# Side-chain swaps in a nanobody against a cyanobacterial acyltransferase

The target was an acyltransferase from Cyanobacteriota, possibly a single domain of it.

Target sequence: MRYQISCPGLPLAVYREVAAHLRQVTGVKADLLPQTSQQFDYNQSQVGGLWIEYGETADKVERERVKQILSYYQNRYGAWEEDTSDGEPQLT

Starting nanobody, numbered sequentially along the chain: EVQLVESGGGLVQAGGSLRLFCAASGFTLLNGPRAWLRQAPGKRREWVALINSSGRTKYADSVKDRFTISRDNAKNTVSLQMNSLKPEDTAIYFCARPSLLDGALWGQGTQVTVSS

The two are predicted to dock like this:
Amino acid sequence: MRYQISCPGLPLAVYREVAAHLRQVTGVKADLLPQTSQQFDYNQSQVGGLWIEYGETADKVERERVKQILSYYQNRYGAWEEDTSDGEPQLT
Amino acid sequence: EVQLVESGGGLVQAGGSLRLFCAASGFTLLNGPRAWLRQAPGKRREWVALINSSGRTKYADSVKDRFTISRDNAKNTVSLQMNSLKPEDTAIYFCARPSLLDGALWGQGTQVTVSS
């Protein structure tokens, strides 16, 4: 399962910082969502976001670490909006 | 505290149909994606169907074109229409709300048994 997250108004530099922290967690892949590649959405003005995917080596400890990272930024910048992408779902 | 509750499971003959329902207990509308998973005896839990917040759906190849996930935001429910059922569809079916931040919410599961 590949998650998509965004925070309205979050600067690109902060998205890059978040992605860098997430990639340091074992078994976690993350990168920026292209701002223009989502243009098939019927409404609109998406500013960007992140995708996050857990690999086979991302166990409970690694997933908890991801939650801690995301919670830090949520507390500082506002709530994350979560959804899923078209990527293959990964069951847990 | 919100709980997910599945219903609609039972025994059905091969080739038959069954509709599963998933309701959120309590008063809070659950936003975001919803999923159905299943676990057959002796197998790992597997993904079956996903519906995201905009209504976009995705299915496992094994159920594609036979199962349909839908959501009713007014009733805070998600359903799974299962057609052309096969004995290999026999499993406990779980409703879930995936989340990175809160951990996934899971139901207790509902048994579906497809006899030949």
């Amino acid at each position: 399962m590949r998650y998509q997250i965004s925070c309205p108004g979050l600067p690109l530099a902060v998205y890059r910082e978040v992605a860098a922290h997430l990639r340091q967690v074992t078994g976690v892949k993350a990168d920026l969502l292209p701002q223009t590649s989502q243009q098939f959405d019927y409404n609109q003005s998406q500013v960007g976001g992140l995708w996050i995917e857990y690999g086979e080596t991302a166990d409970k400890v690694e997933r908890e670490r991801v939650k801690q990272i995301l919670s830090y930024y949520q507390n500082r910048y506002g709530a994350w909006e979560e959804d899923t992408s078209d990527g293959e779902p990964q069951l847990t | 505290e919100v709980q997910l509750v599945e219903s609609g499971g039972g025994l059905v003959q091969a080739g038959g149909s069954l509709r599963l329902f998933c309701a959120a207990s309590g008063f809070t509308l659950l936003n975001g994606p919803r999923a159905w998973l299943r676990q057959a005896p002796g197998k790992r839990r597997e993904w079956v169907a996903l519906i995201n917040s905009s209504g976009r759906t995705k299915y496992a190849d094994s159920v594609k074109d036979r199962f349909t996930i839908s959501r009713d935001n007014a009733k805070n429910t998600v359903s799974l229409q299962m057609n052309s059922l096969k004995p290999e569809d026999t499993a406990i079916y779980f409703c879930a709300r995936p989340s990175l931040l809160d951990g996934a919410l899971w139901g207790q599961g509902t048994q579906v048994t497809v006899s030949s």

All structures, and all gains, losses and ties in binding, were computed rather than measured.

## Variant 1

In the binder's CDR2, Ser53 was changed to Asn and Ser54 to Ile. Ser53 had hydrogen-bonded to target Asp83 through backbone and side chain, while Ser54 only grazed it. Predicted affinity decreased. No reliable pose emerged, so loss of the serine hydroxyl's bond was only a possible cause.

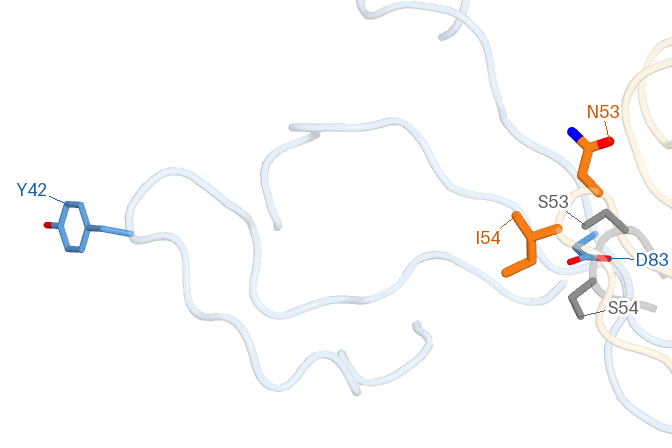
Ser53 to Asn and Ser54 to Ile, with old side chains gray, new ones orange, and target Tyr42 and Asp83 blue. Only one of the repeated predictions is pictured each time, with dashes for its possible hydrogen bonds; the text counts only contacts that most of the models share.

## Variant 2

The swaps were Leu50 to Ile in CDR2 and Leu100 to Tyr in CDR3. Leu50 had rested on target Thr84, and Leu100 among target Tyr3, Ile52, Tyr54 and Leu70. The calculation disfavored the pair and could not place the binder with confidence. Tyrosine may have been too large for that hydrophobic cluster.

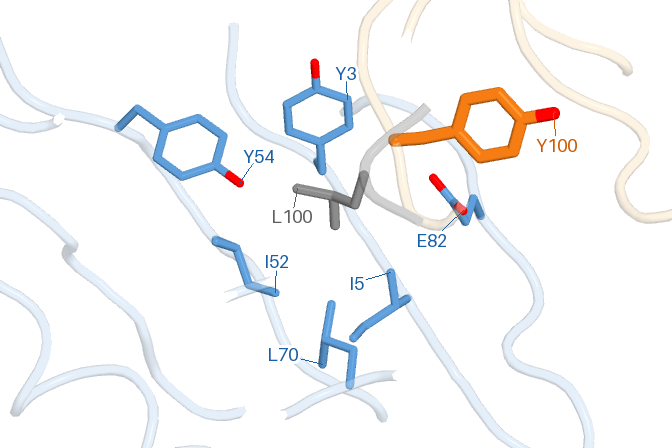
Leu100 to Tyr, overlaid on the earlier pose, with target Tyr3, Ile52, Tyr54 and Leu70.

## Variant 3

CDR3 residue Asp102, which had no stable target contact, was changed to Tyr. The swap was predicted to strengthen binding, and this variant became the working design. The tyrosine lightly brushed target Lys67, Gln74 and Glu82. Removing a negative charge near Glu82 may have mattered as much as these contacts.

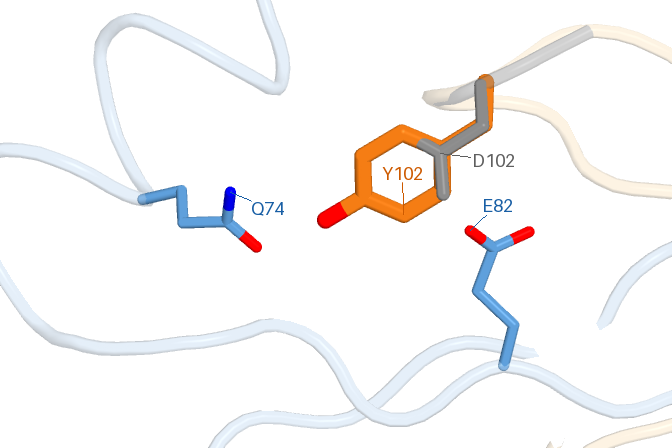
Asp102 to Tyr, with target Gln74 and Glu82.

## Variant 4

Pro33 to Ile in CDR1 was paired with Ser99 to Thr in CDR3. The proline had lain against target Asp83 and Thr84, and the serine had hydrogen-bonded to target Glu82. Predicted affinity fell sharply, leaving no dependable pose. Either branched replacement could have crowded this target strand.

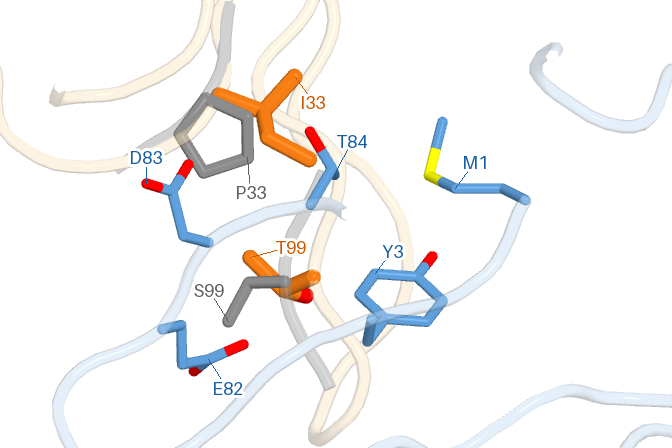
Pro33 to Ile and Ser99 to Thr, overlaid on the earlier pose, with target Glu82, Asp83 and Thr84.

## Variant 5

Pro98, a CDR3 residue touching target Met1, was changed to Ile. Predicted affinity was essentially unchanged, and the swap was not kept. Ile98 leaned on target Pro89 instead, while binder Leu50 lost its contact there, suggesting an even trade of nonpolar packing.

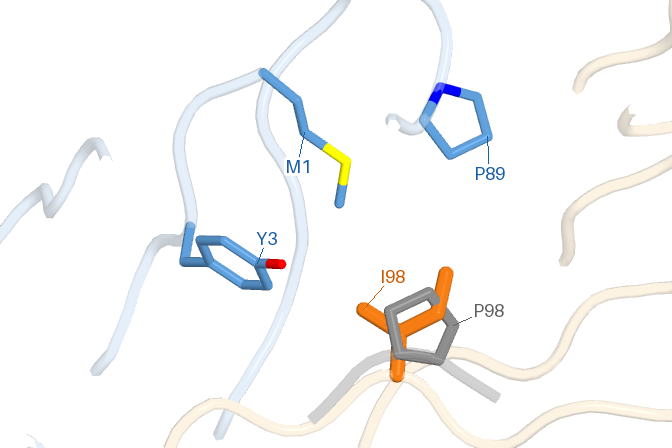
Pro98 to Ile, with target Met1, Tyr3 and Pro89.

## Variant 6

This variant combined Gly32 to Asn in CDR1 with Leu101 to Lys in CDR3. Gly32 had skimmed target Glu82 and Asp83, and Leu101 had packed against target helix residues Leu70 and Ser71. The calculation strongly disfavored the combination. The pose was uncertain, but a charge against Leu70 was a plausible cost.

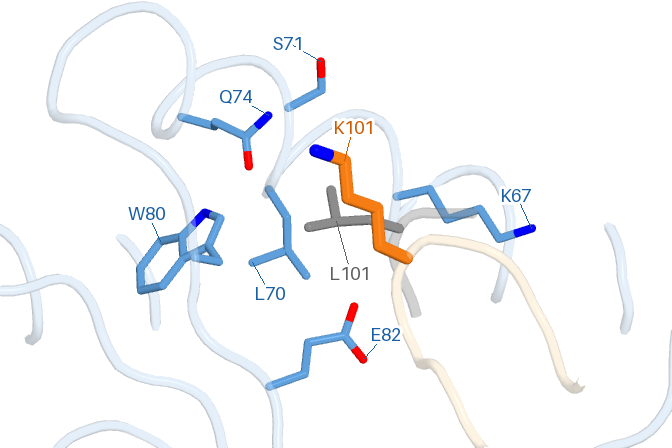
Leu101 to Lys, with target Lys67, Leu70, Ser71 and Trp80.

## Variant 7

Binder Asn52, in CDR2 against target Asp83, was changed to Thr, and Leu101, against the target helix, to Glu. Together they were predicted to weaken binding greatly, and no clear pose formed. Both charges had now fared badly at position 101, suggesting a preference for nonpolar character, although neither was tested alone.

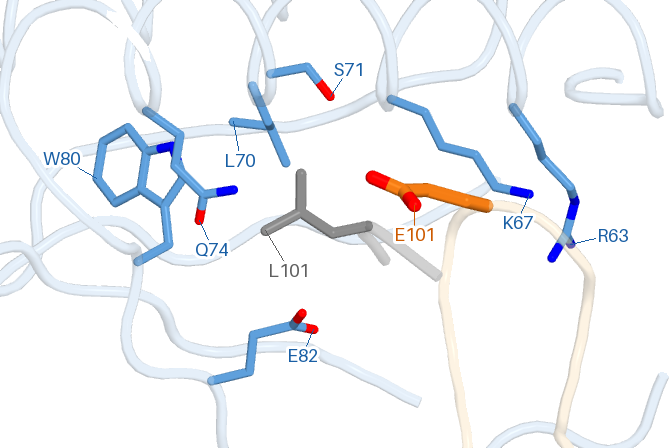
Leu101 to Glu, overlaid on the earlier pose, with target Leu70, Ser71 and Trp80.

## Variant 8

Pro98 to Ile returned alongside Leu100 to Val. These CDR3 residues had touched target Met1 and the hydrophobic cluster, respectively. Predicted affinity increased, and both swaps entered the working design.

Val100 kept leucine's packing partners and its backbone hydrogen bond to target Glu82, while Ile98 met target Pro89. The pose shifted: binder Pro33 moved onto Glu82, framework Leu37 reached Pro89, and framework Trp47 bonded to the backbone of target Gly87. Because Ile98 alone had been neutral, the smaller valine probably allowed a better fit, by itself or together with Ile98.

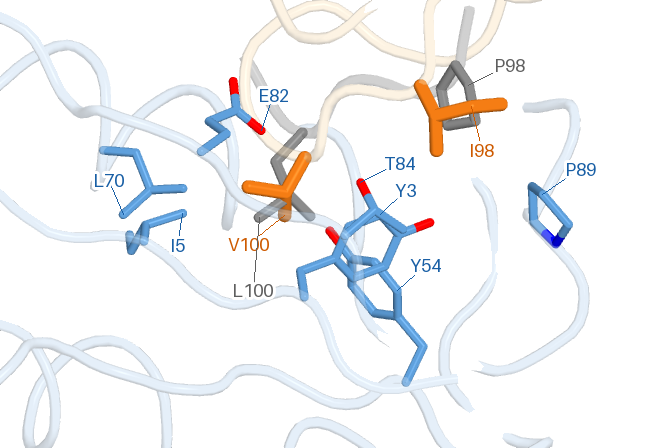
Leu100 to Val and Pro98 to Ile, with target Tyr3, Tyr54, Leu70 and Pro89.

## Variant 9

Binder Asn52 was changed to Ile and Ser99 to Gly. Asn52 had made only glancing contact with target Glu82 and Asp83, whereas Ser99 had hydrogen-bonded to Glu82. A large decrease in predicted affinity followed, without a trustworthy pose. Glycine lacks serine's hydroxyl and may have loosened CDR3, though isoleucine beside acidic residues could also have contributed.

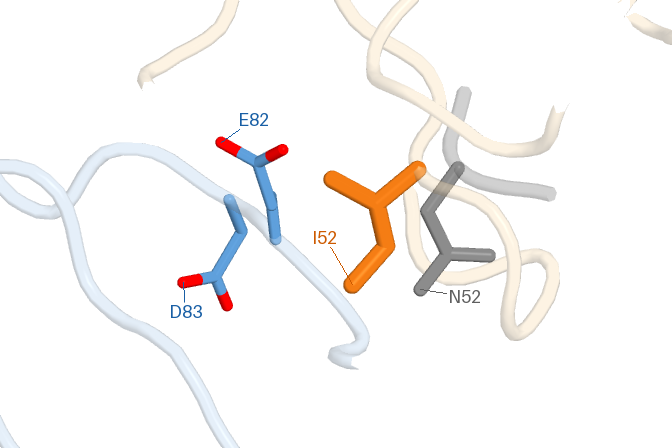
Asn52 to Ile, with target Glu82 and Asp83.

## Variant 10

Arg56 to Tyr in CDR2 accompanied Val100 to Arg. Arg56 had no persistent contact in the working design, while Val100 occupied the target's hydrophobic cluster. The swaps were predicted to impair binding severely, and the binder's placement was unresolved. A long, charged side chain probably suited that cluster poorly.

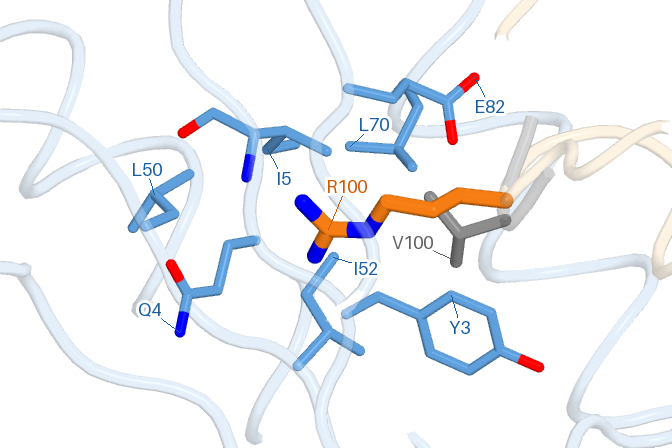
Val100 to Arg, overlaid on the earlier pose, with target Tyr3, Ile5, Ile52 and Leu70.

## Variant 11

Binder Asn52, still grazing target Glu82 and Asp83, was changed to Arg, and Tyr102, by now hydrogen-bonded to target Gln74, went back to Asp. This variant was heavily disfavored by the calculation and had no reliable pose. Undoing the earlier gain at position 102 likely explained part of the loss.

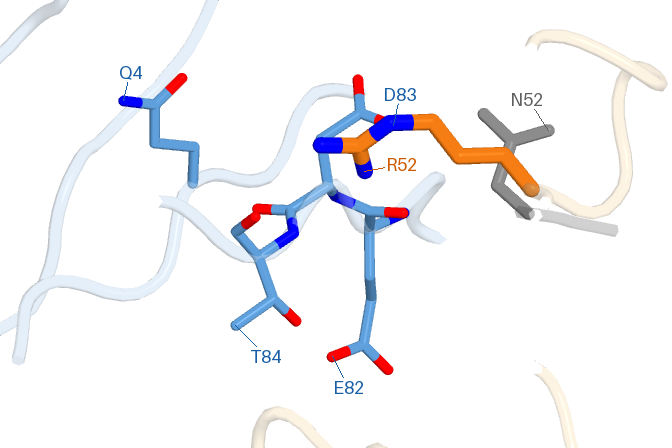
Asn52 to Arg, overlaid on the earlier pose, with target Glu82, Asp83 and Thr84.

## Variant 12

The swaps were Asn31 to Arg in CDR1 and Asn52 to Lys in CDR2. Asn31 had no lasting contact, and Asn52 lay at the edge of target Glu82 and Asp83. The pair was predicted to improve binding and was carried forward.

Lys52 packed against target Asp86 and formed a salt bridge with it, while Arg31 found no partner. The pose shifted, returning binder Pro33 to target Asp83 and Thr84 and binder Leu37 to target Leu91, at the expense of the Trp47 hydrogen bond. Charge pairing with the acidic loop was the likeliest explanation, although the swaps were not separated.

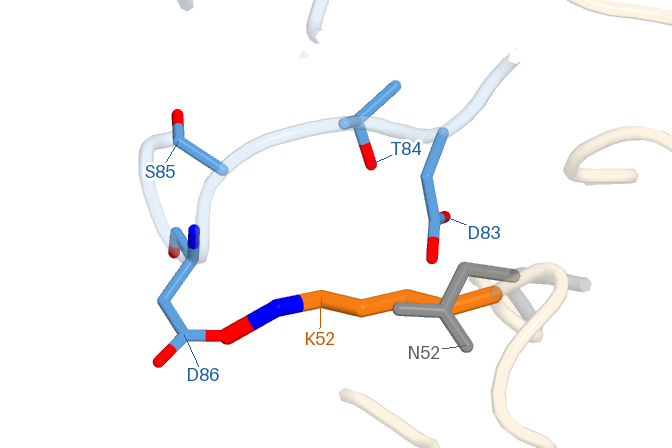
Asn52 to Lys, with the old binder overlaid on the new pose, beside target Asp83 and Asp86.

## Variant 13

Binder Arg56, now salt-bridged to target Asp86, was changed to Lys, and Tyr102, bonded to target Gln74, to Trp. Predicted affinity dropped steeply, and no pose was convincing. Lysine's shorter reach or tryptophan's greater bulk and missing hydroxyl could have disrupted those polar contacts.

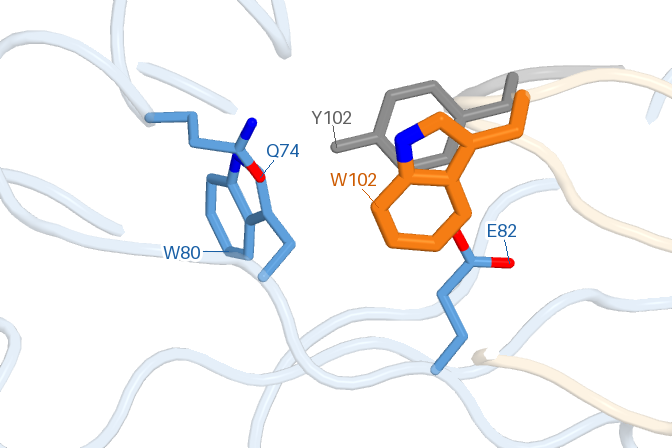
Tyr102 to Trp, with target Gln74, Trp80 and Glu82.

## Variant 14

Gly32 to Asn was combined with Leu101 to Tyr. Binder Gly32 had brushed target Glu82, while Leu101 had bonded to it through the backbone and rested on target Leu70 and Ser71. Binding was predicted to weaken markedly.

Asn32 hydrogen-bonded to Glu82, and Tyr101 lay against target Lys67 and Leu70 without the backbone bond. Binder Ser53 and Ser54 also lost contacts with target Asp83. Either enlarged residue may have unsettled the fit along this strand, outweighing the contacts gained.

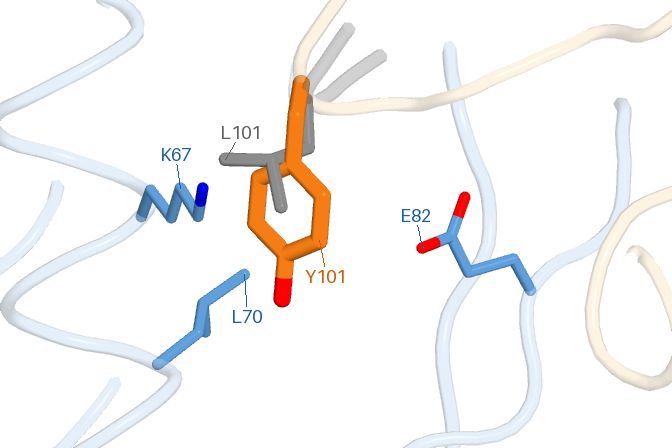
Leu101 to Tyr, with the old binder overlaid on the new pose, beside target Lys67, Leu70 and Glu82.

## Variant 15

Lys58 to Leu in CDR2 was paired with Ala104 to Pro in CDR3. Lys58 had hydrogen-bonded to the backbone of target Asp86, and Ala104 had no regular partner. The calculation favored this variant, which became the working design.

Leu58 only grazed Asp86, and Pro104 made no stable contact. Binder Lys52, however, moved its packing to target Asp83 and gained a hydrogen bond to the Thr84 backbone. That adjustment, or stiffening of CDR3 by proline, may have helped; the new residues' own contacts did not explain the gain.

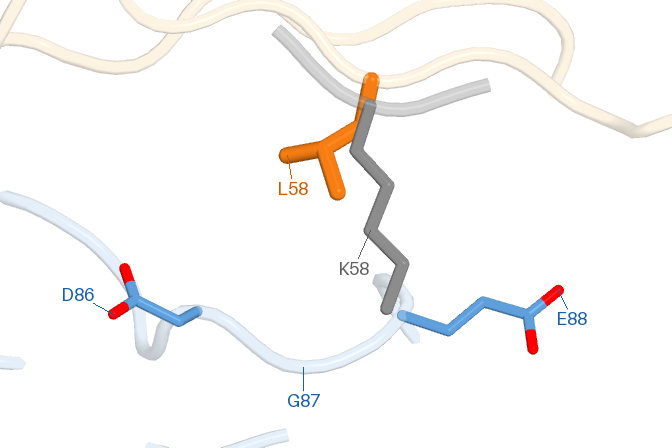
Lys58 to Leu, with target Asp86, Gly87 and Glu88.

## Variant 16

Binder Ser53, packed and backbone-bonded against target Asp83, was changed to Val, and Pro104, which lacked a partner, to Asp. Predicted affinity decreased. Asp104 gained packing and a hydrogen bond with target Tyr3, but Val53 kept only the backbone bond, and binder Pro33 and Lys52 lost contacts with target Thr84. A looser hold on that strand probably outweighed the additions.

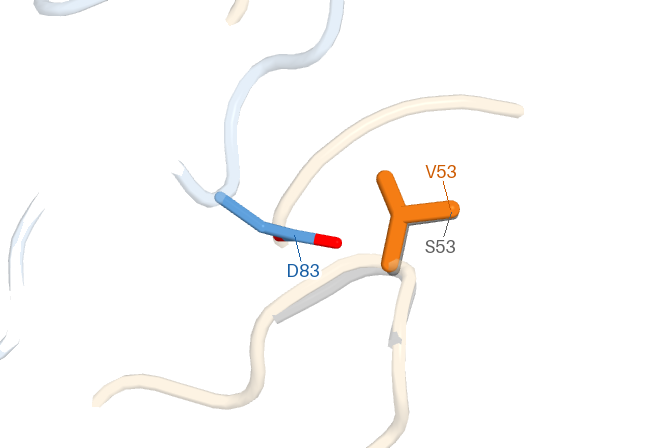
Ser53 to Val, with the old binder overlaid on the new pose, beside target Asp83.

## Variant 17

Lys52 to Arg was tried with Pro104 to Asp. Of these binder residues, only Lys52 had engaged the target, at Asp83, Thr84 and Asp86. The pair was predicted to impair binding greatly.

In a shifted pose, Arg52 salt-bridged to Asp83 instead of Asp86, and Asp104 again bonded to target Tyr3. Binder Ser53 and Ser54 lost their backbone bonds to Asp83, suggesting that arginine had competed with them for it.

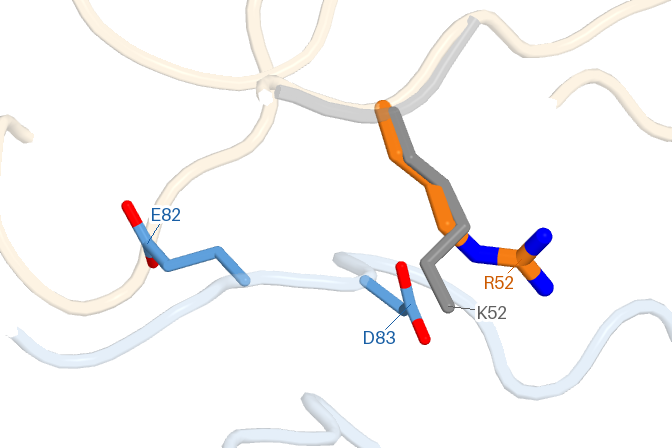
Lys52 to Arg, with the old binder overlaid on the new pose, beside target Glu82 and Asp83.

## Variant 18

Binder Ser53 was changed to His and Ser54 to Gln. Both had bonded to target Asp83 through their backbones, and Ser53 also packed against it. The calculation showed no clear preference, so the serines stayed. These contacts all persisted, probably because backbone bonds could tolerate larger polar side chains.

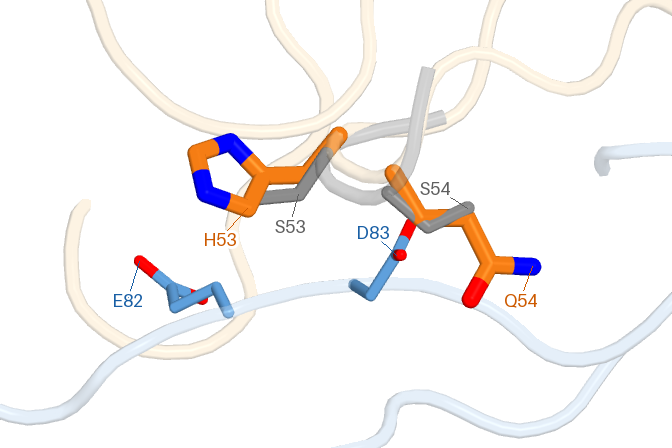
Ser53 to His and Ser54 to Gln, with target Glu82 and Asp83.

## Variant 19

Ser53 to Gly was combined with Ser99 to Thr. These binder serines had hydrogen-bonded to target Asp83 and Glu82, respectively. Predicted affinity decreased sharply, and the pose was undetermined. Every variant replacing Ser99 had suffered a large predicted loss, which implicated that position, though each carried a second swap.

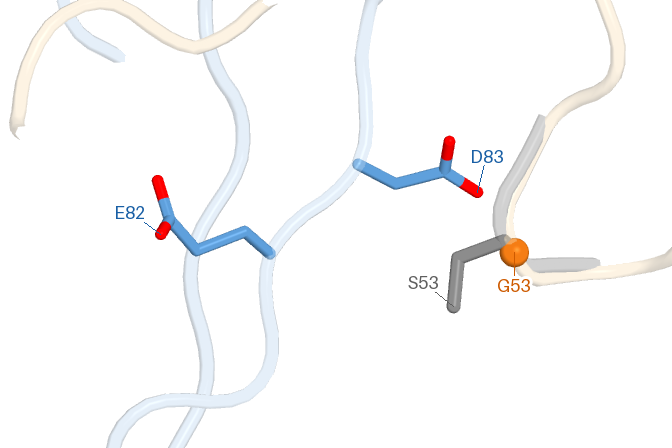
Ser53 to Gly, overlaid on the earlier pose, with target Glu82 and Asp83.

## The final design and the target's preferences

Variant 15 was the best overall, with predicted binding far stronger than at the start and a moderately confident interface. It carried Asn31 to Arg, Asn52 to Lys, Lys58 to Leu, Pro98 to Ile, Leu100 to Val, Asp102 to Tyr and Ala104 to Pro.

Final sequence: EVQLVESGGGLVQAGGSLRLFCAASGFTLLRGPRAWLRQAPGKRREWVALIKSSGRTLYADSVKDRFTISRDNAKNTVSLQMNSLKPEDTAIYFCARISVLYGPLWGQGTQVTVSS

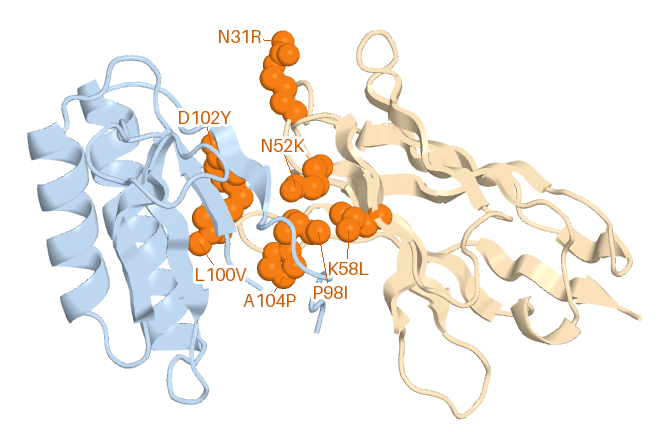
The final complex, with the target pale blue, the binder pale orange and side chains differing from the start as orange spheres.

In CDR3, the predictions favored aliphatic side chains against the target's hydrophobic surface: Ile98 on Met1 and Tyr3, a compact Val100 among Tyr3, Ile52, Tyr54 and Leu70, and Leu101 on Leu70 and Trp80. Beside them, they favored a small hydroxyl-bearing Ser99 for target Glu82 and Tyr102 for target Gln74.

Along the target's acidic stretch, the preferred binder offered Lys52 and Arg56 to Asp86, the backbone at positions 53 and 54 to Asp83, and Pro33 to Asp83 and Thr84. Framework Trp47 and Leu37 covered target Pro89 and Leu91.

The calculations disfavored variants with large aromatic or charged residues at binder positions 100 and 101, Arg at 52, Asp or Trp at 102, Asp at 104, or a replaced Ser99, although most of this evidence came from paired swaps. New contacts elsewhere were generally not favored when CDR2 lost its hold on target Asp83.